Mutations in an antibody Fv against an Oscillibacter peptidase S74 domain-containing protein

The binder covers a largely helical, highly charged surface of a peptidase S74 domain-containing protein from Oscillibacter sp. 1-3, together with neighbouring strands and loops. All structures and outcomes here are computed predictions, so real binding may differ.

Target sequence: MYDGINDIDLIKITQNDGSVLAIAWLGRTNYLGSIYDKTVKGLRLRKGNIQIGDGQTLNTVFKDARFNGWSIGEVFVSSPHLIPNARRDNFEKNPAYFVLIEQLQRVAAEITREIRAASLKRNRELTMELEKAKATVHDAADAIENGTDITAKSRILPKLSSAQKAVSNSTVTDESGVYYQEIAFMNWICSLVHSKVRRHSKRSTH

Starting Fv: VH: EVQLVESGGGLIQPGGSLRLSCAASGFTFSRYAMSWVRQAPGKGLEWVSVIGVLGRTYYADSVKGRFTISRDNSKNTLYLQMSSLRAEDTAVYYCAREDDDALDYWGQGTMVTVSS VL: DIQMTQSPFTLSASVGDRVTITCRASQSVLNFLNWYQQKPGKAPKLLIYAADELESGVPSRFSGSESGTDFTLTISSLQPEDFATYYCQQDLYYPETFGQGTKVEIK

Predicted starting complex, target first:
């Protein structure tokens, strides 16, 4: 599933005297991961109709440079004090440049904060699904130990299949690693209980 | 010089409401995310809330739905509106400035006591 | 929630000693780890950000390091003014969480 821009933020970046250095737009997405399309991946610097550097030039304003790859937006520099270098791969590193970079570092921190909030929402949903699956496995194990009823089989197997599918379909972020291990463990447990329910089904005729 | 001065603390009964203010000076307030952190007497630090430069807000689960962080950039002031206060909300409340997510300047704190 | 477990809770040392405080995150927090110093009756002060970056104006005897989920604050030669409580804080996941604190006492 492709991610898309669902909102845009506009930011005015100013010199200490209040004069405008740049205007930036930032695309909001669902932050499902690093952007695949290299033509829009990463924050971009522009002056006039000319791009300064590339989509990686602003990696260094992020605390973790990888989060620039989750970002989409452009910084339109307007100040005459921000002078492109001869290669047009950056601006000259003068006082106006450092004021621009310092403010862009705070914008990058805000983007990172949004990525963290989106990841938190996904991780909470995963945790809820894991807790539901644990409860379902626990209920199934209790039913197997106490139940001999064939109709109990017909109620338990669909619930186990749903729990296993929910755990198997869950998204895991590589940064944590912990949720991947929990998902793998829950898949193993669901499969084990599912196998036990099938064996009890075959033997319940007696 | 960067200064953050909290005010609005006091004694309040459970279920009451209180609004904390943080007056900022010595820096361009609108350029910084701002946070509230609290410390119960004799206890450690607890993050409460943050408001970003784009105006997005985030809360600790213990206060979500009861506290509202806001800012007025024209007055260089950060606010924390607290409602449905509980005894466990008793703490010194610090206003803090964020720079690259770390809390680089802190105010002196204002004491909130929630007691019958 | 991410638990940040500090050790030791209390540490006594002499002036000039090398002091090490450890903070363990319950899961990976990348380099989103900060250290603060708090003296009695005062607000905390930032020492280290991004696991190992020294805040401006902080003496070079303070340093931070990381190994997986274990983070270390080191004071290479303890000074009398270093009597304080030290807190680690992760800021990758919400809610942001602090360690319980380590009180450093100077003998």
């Amino acid at each position: 599933m492709y991610d898309g821009i669902n909102d845009i933020d506009l930011i005015k970046i100013t010199q200490n005297d209040g004069s405008v250095l740049a205007i930036a737009w930032l695309g909001r997405t669902n932050y499902l991961g690093s952007i695949y399309d290299k033509t829009v991946k990463g924050l971009r610097l522009r002056k006039g109709n000319i791009q300064i550097g590339d989509g990686q030039t602003l990696n260094t304003v992020f605390k973790d440079a990888r989060f620039n790859g989750w970002s989409i937006g452009e910084v339109f520099v307007s100040s005459p004090h921000l002078i492109p270098n001869a290669r047009r791969d950056n601006f000259e590193k003068n006082p106006a440049y450092f004021v621009l970079i310092e403010q862009l570092q705070r914008v990058a921190a805000e983007i990172t904060r949004e990525i963290r909030a989106a990841s938190l929402k996904r991780n909470r949903e995963l945790t809820m699904e894991l807790e539901k699956a644990k409860a379902t496995v626990h209920d199934a194990a209790d039913a197997i130990e106490n139940g001999t009823d064939i109709t109990a089989k017909s109620r338990i197997l669909p619930k186990l299949s749903s729990a296993q599918k929910a755990v198997s379909n869950s998204t895991v972020t590589d940064e944590s690693g912990v949720y991947y291990q929990e998902i793998a463990f829950m898949n193993w447990i669901c499969s084990l209980v599912h196998s036990k329910v099938r064996r009890h089904s075959k033997r319940s005729t007696h | 010089e960067v200064q953050l001065v909290e005010s609005g603390g006091g004694l309040i009964q459970p279920g009451g409401s209180l609004r904390l203010s943080c007056a900022a000076s010595g820096f361009t307030f609108s350029r910084y995310a701002m946070s509230w952190v609290r410390q119960a007497p004799g206890k450690g630090l607890e993050w409460v809330s943050v408001i970003g430069v784009l105006g997005r807000t985030y809360y600790a689960d213990s206060v979500k739905g009861r506290f509202t962080i806001s800012r007025d950039n024209s007055k260089n002031t950060l606010y924390l509106q607290m409602s449905s206060l509980r005894a466990e909300d008793t703490a010194v409340y610090y206003c803090a400035r964020e720079d690259d997510d770390a809390l680089d300047y802190w105010g002196q704190g204002t004491m909130v006591t929630v007691s019958s | 929630d991410i638990q940040m477990t500090q050790s030791p809770f209390t540490l006594s040392a002499s002036v000039g000693d090398r002091v090490t405080i450890t903070c363990r995150a319950s899961q990976s927090v990348l380099n989103f780890l900060n250290w603060y110093q708090q003296k009695p009756g005062k607000a905390p002060k930032l020492l280290i950000y991004a696991a190992d970056e020294l805040e401006s104006g902080v003496p070079s005897r303070f340093s931070g390091s990381e190994s997986g989920t274990d983070f270390t604050l080191t004071i290479s030669s303890l000074q009398p003014e270093d009597f304080a409580t030290y807190y680690c804080q992760q800021d990758l996941y919400y809610p942001e969480t602090f360690g319980q604190g380590t009180k450093v006492e100077i003998k």

Binder residues carry H: for the heavy chain or L: for the light chain, and target residues have no prefix. Numbering is sequential along each chain. Each candidate is made from, and compared with, the working design, the best one so far.

With phenylalanine in place of H:Arg56, predicted affinity is far lower. The CDR-H2 arginine forms salt bridges with target Asp7 and Glu114, despite lying near Arg28. The mutant has no reliable pose to inspect, but losing the charge that pairs with both acids is a likely cause.

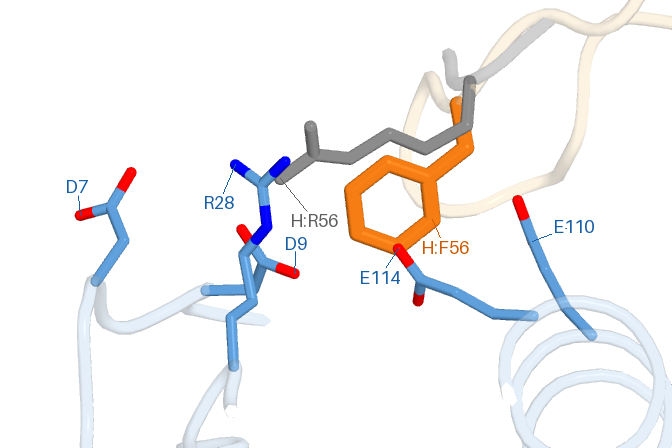
Phenylalanine (orange) in place of H:Arg56 (gray), with target Asp7, Arg28 and Glu114 in blue. The close-ups each come from a single predicted structure, whose polar contacts are dashed; the text follows the consensus of the predictions, so the two can differ.

Tryptophan in place of H:Gly52 is expected to reduce affinity sharply. This CDR-H2 glycine just grazes Glu110 and Arg113, and the mutant cannot be placed with confidence. A side chain here may disturb the loop's close approach to the helix.

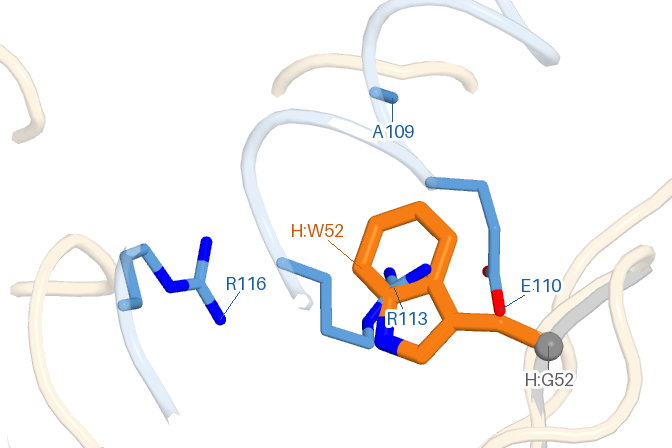
Tryptophan in place of H:Gly52, overlaid on the earlier pose, with target Glu110 and Arg113.

A candidate with threonine in place of H:Arg31 and asparagine in place of L:Ser28 ranks far worse. The CDR-H1 arginine hydrogen-bonds to Thr14, Gln15 and Asn16, while the CDR-L1 serine has no lasting contact. No dependable complex emerges, and neither mutation can be singled out.

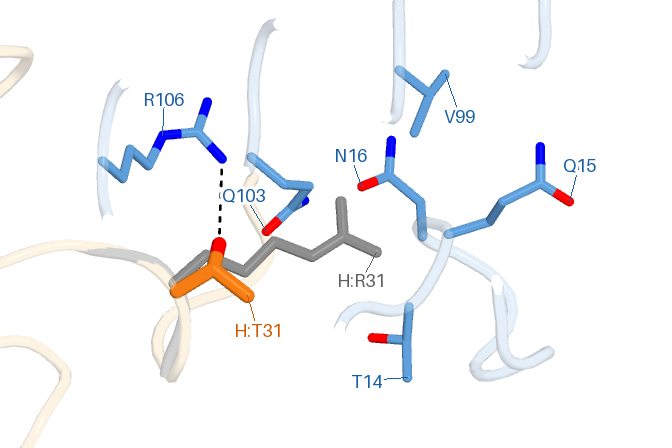
Threonine in place of H:Arg31, with target Thr14, Gln15 and Asn16.

Glycine in place of H:Arg31, with tyrosine in place of L:Phe32, is expected to enhance affinity. Glycine gives up the arginine's hydrogen bonds, and the CDR-L1 tyrosine only brushes Lys63, whereas phenylalanine packs against Lys63, Asp64, Phe67 and Thr112. The pose shifts, and Lys63 trades its salt bridge to L:Asp91 for bridges to H:Asp100 and H:Asp101. The gain may come from this reseating. Both mutations enter the working design.

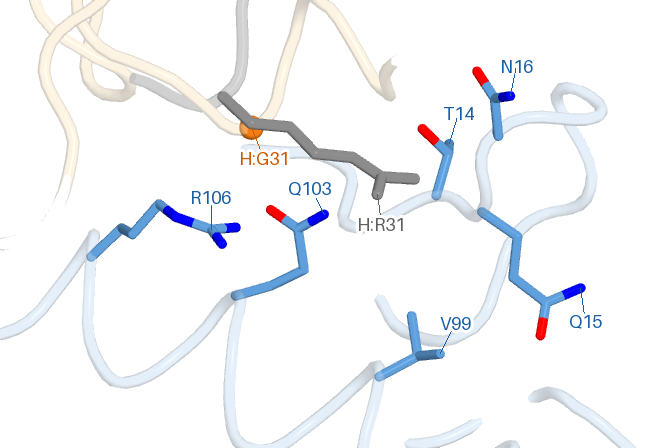
Glycine in place of H:Arg31, with target Thr14, Gln103 and Arg106.

With tyrosine in place of L:Leu92, the Fv is predicted to bind more tightly. Either side chain rests on Arg116 from CDR-L3, but now L:Tyr32 also hydrogen-bonds to Arg116 and packs against it and Lys63. Aromatic rings suit arginine's flat, charged end, and the two tyrosines may hold it jointly. The mutation is kept.

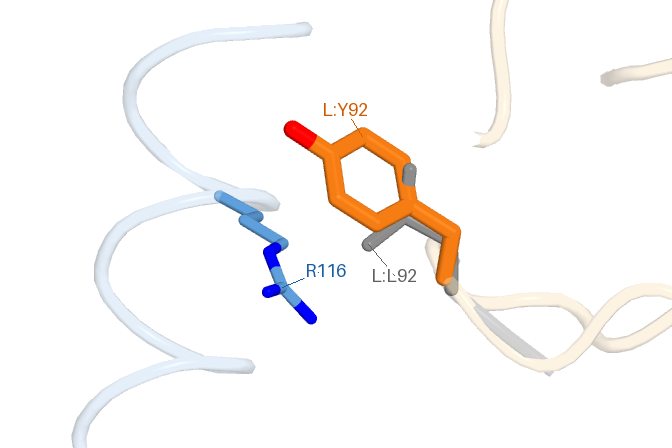
Tyrosine in place of L:Leu92, with target Arg116.

Tyrosine in place of H:Phe27 and glycine in place of H:Asp100 give a lower predicted affinity. The first loses only a faint contact with Asn16. The second removes a CDR-H3 salt bridge to Lys63 and may loosen the loop, making it the likelier cause, though neither is tested alone.

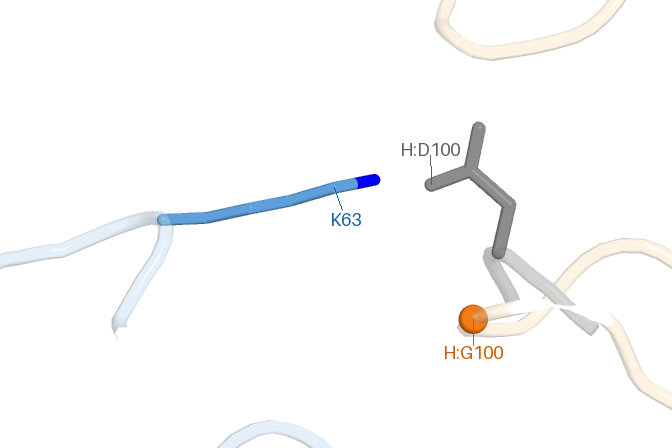
Glycine in place of H:Asp100, with target Lys63.

Asparagine in place of H:Asp101 leaves predicted affinity about the same. Salt bridges to Lys63 and Arg113 give way to a hydrogen bond to Lys63. This CDR-H3 charge seems dispensable, perhaps because other binder acids pair with both residues. The working design retains aspartate.

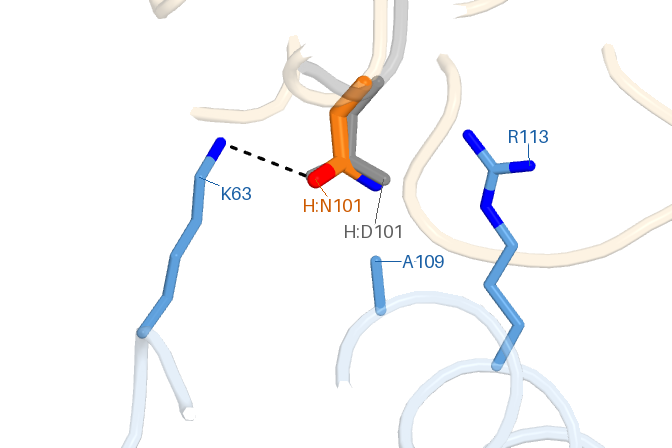
Asparagine in place of H:Asp101, with target Lys63 and Arg113.

A candidate carrying lysine in place of H:Glu98 ranks about level with the working design. A salt bridge to Arg113 becomes a meeting of like charges, and the bridges from H:Asp100 to Lys63 and L:Glu96 to Arg113 also go. H:Gly31 gains a backbone hydrogen bond to Arg106 and H:Val53 packs against Glu110, but these hardly explain the tolerance. The mutation is not adopted.

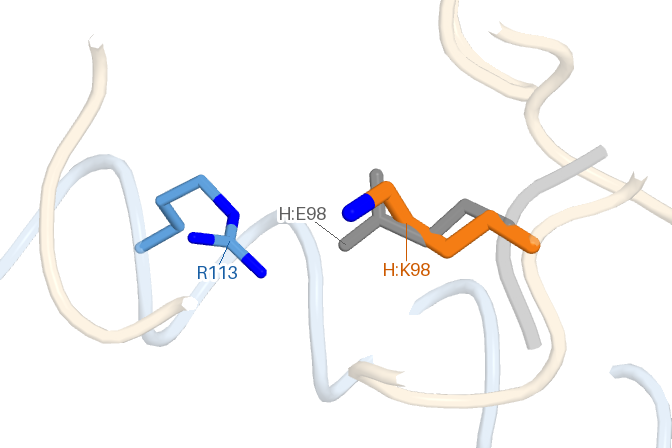
Lysine in place of H:Glu98, with target Arg113.

With tyrosine in place of H:Gly52 and proline in place of L:Tyr94, the Fv is predicted to bind more weakly. The new tyrosine lies against Glu110 and Arg113 and hydrogen-bonds to the latter, while proline gives up similar contacts with Arg113. Light-chain packing on Lys63 and Arg116 is also lost, which may outweigh the heavy chain's gains.

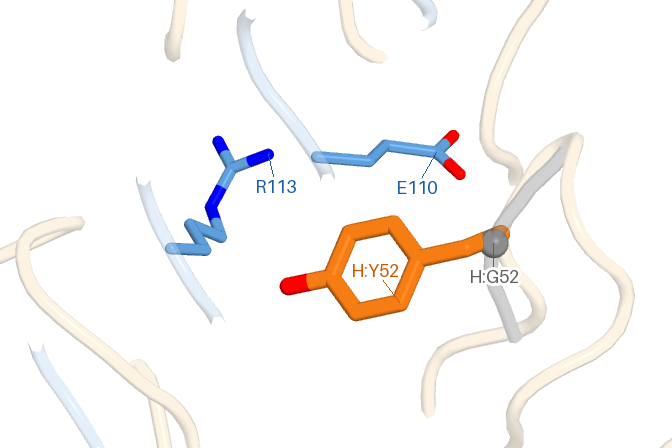
Tyrosine in place of H:Gly52, with target Glu110 and Arg113.

Phenylalanine in place of H:Tyr32, alongside proline in place of H:Asp99, is expected to reduce affinity. The ring still meets Arg106, but the tyrosine's hydrogen bond and the aspartate's salt bridge to it disappear, as does the bridge from H:Asp101 to Arg113. Depriving these arginines of polar partners probably accounts for the decline.

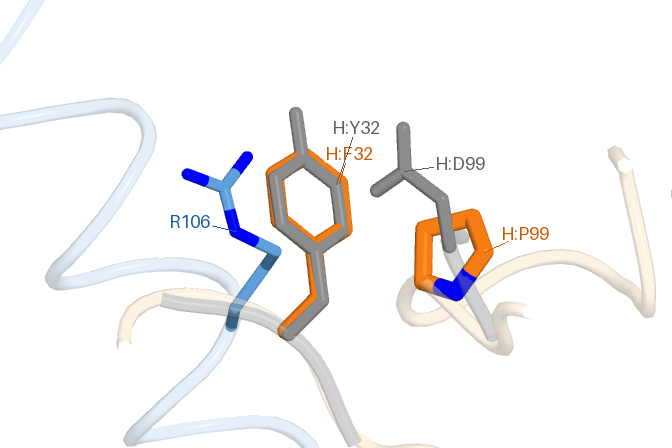
Phenylalanine in place of H:Tyr32 and proline in place of H:Asp99, with target Arg106.

With leucine in place of H:Val53, asparagine in place of H:Asp101 and phenylalanine in place of L:Tyr94, predicted affinity is higher. Leucine moves the packing from Val107 to Arg106 and keeps the backbone hydrogen bond to Glu110. Phenylalanine loses a hydrogen bond to Arg113 but lies along Arg113, Ala117 and Leu120, and H:Val50 and H:Tyr58 join it on that stretch. Since the asparagine, which again trades salt bridges for a hydrogen bond, changes little alone, better nonpolar packing is a plausible explanation. All three join the working design.

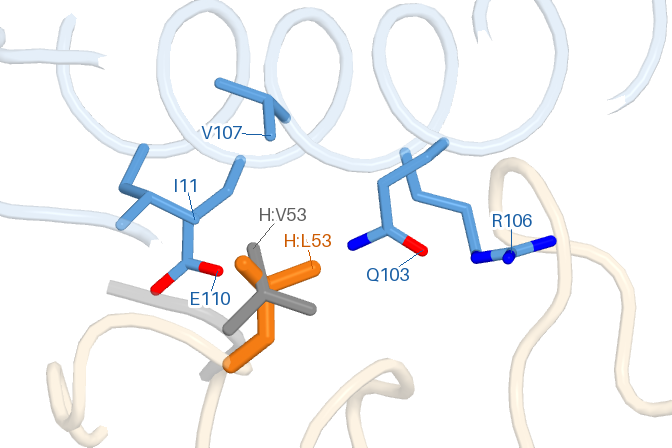
Leucine in place of H:Val53, with target Arg106, Val107 and Glu110.

The combination of asparagine in place of H:Val50, tryptophan in place of H:Asp100 and aspartate in place of L:Tyr93 ranks worse. Tryptophan reaches Lys63 and Gln105, and the new aspartate pairs with Arg124 instead of covering Arg116. However, H:Asp61 loses its own bridge to Arg124, and packing from H:Val50 and H:Tyr58 falls away. The new contacts apparently fail to compensate.

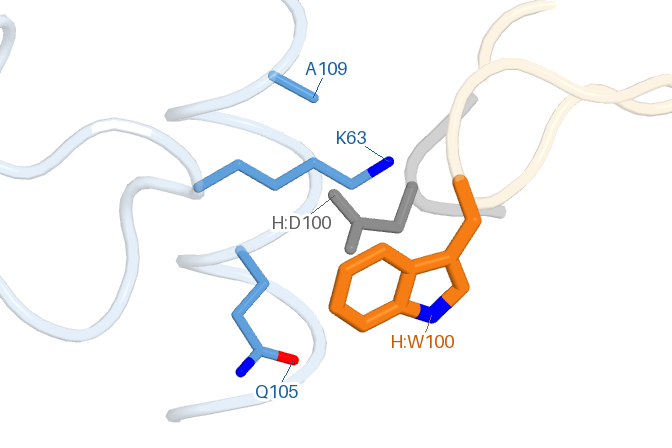
Tryptophan in place of H:Asp100, with target Lys63 and Gln105.

Leucine in place of H:Tyr32, with tyrosines in place of H:Leu54 and H:Asp99, is expected to reduce affinity greatly. In the working design, H:Tyr32 and H:Asp99 hold Arg106, and H:Leu54 sits against Ile11, Leu26 and Glu110. The mutant's placement is uncertain, possibly because both patches are disturbed at once.

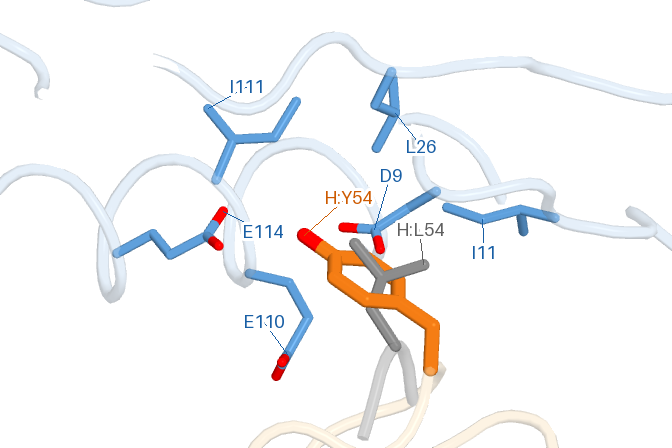
Tyrosine in place of H:Leu54, with target Ile11, Leu26 and Glu110.

With alanine in place of H:Gly52 and lysine in place of H:Tyr58, the Fv is predicted to bind much more weakly. Alanine presses on Glu110, and lysine swaps the ring's packing on Arg113 and Ala117 for a salt bridge to Glu114. H:Val50 loses its packing on Arg113, and H:Asp61 its bridge to Arg124. Either mutation could be unseating CDR-H2.

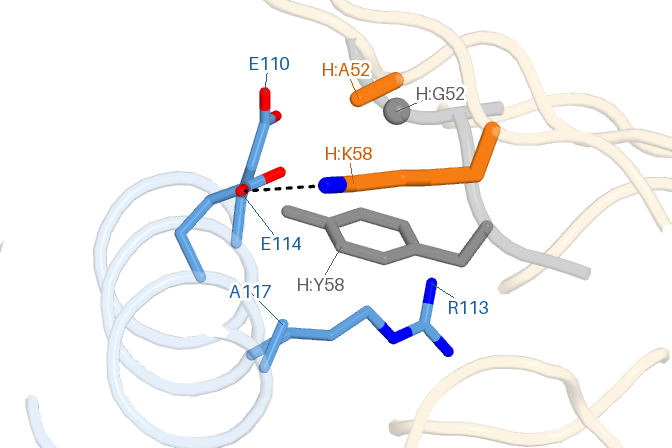
Lysine in place of H:Tyr58 and alanine in place of H:Gly52, with target Glu110, Arg113 and Glu114.

A candidate with glutamine in place of H:Gly31, tryptophan in place of H:Glu98 and asparagine in place of L:Tyr92 ranks far worse. Glutamine adds hydrogen bonds to Lys12, Thr14 and Gln103, but salt bridges to Arg113 and Arg106 vanish. Asparagine still hydrogen-bonds to Arg116, yet lacks the tyrosine's packing there and its bond to Asp64. As lysine is tolerated at H:Glu98, losing that charge alone is an unlikely explanation.

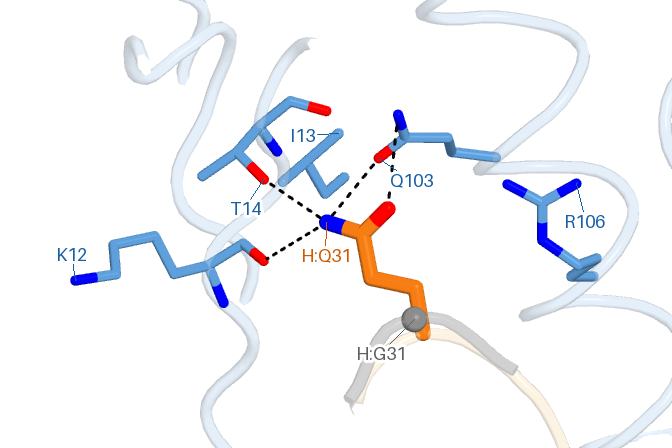
Glutamine in place of H:Gly31, with target Lys12, Thr14 and Gln103.

The best design overall carries H:Gly31, H:Leu53, H:Asn101, L:Tyr32, L:Tyr92 and L:Phe94. It ranks far better than the starting Fv, and its interface is predicted with confidence.

Final Fv: VH: EVQLVESGGGLIQPGGSLRLSCAASGFTFSGYAMSWVRQAPGKGLEWVSVIGLLGRTYYADSVKGRFTISRDNSKNTLYLQMSSLRAEDTAVYYCAREDDNALDYWGQGTMVTVSS VL: DIQMTQSPFTLSASVGDRVTITCRASQSVLNYLNWYQQKPGKAPKLLIYAADELESGVPSRFSGSESGTDFTLTISSLQPEDFATYYCQQDYYFPETFGQGTKVEIK

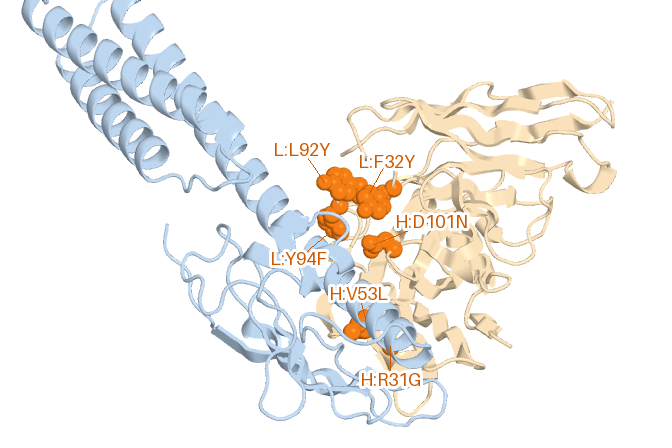
The final complex, with the target pale blue, the binder pale orange and the changed side chains as orange spheres.

The predictions favor a binder that meets the target's basic residues with both rings and acids. Tyrosine suits L:92, against Arg116, and is the only gain traced to a single mutation. L:Phe94, H:Tyr58 and H:Val50 supply nonpolar cover from Arg113 to Leu120, and L:Tyr32 meets Lys63. Arg106 appears to want the ring of H:Tyr32 and the acid of H:Asp99. In CDR-H2, the favored arrangement keeps H:Arg56 facing Asp9 and Glu114, hydrophobic H:Leu54 on Ile11 and Leu26, and glycine at H:52.

Negative charge looks optional at H:98 or H:101, each changed alone. The predictions argue against replacing H:Gly52, removing the charge of H:Arg56, or trading aromatic packing along the helix for extra polar contacts, although that last lesson rests on combined mutations.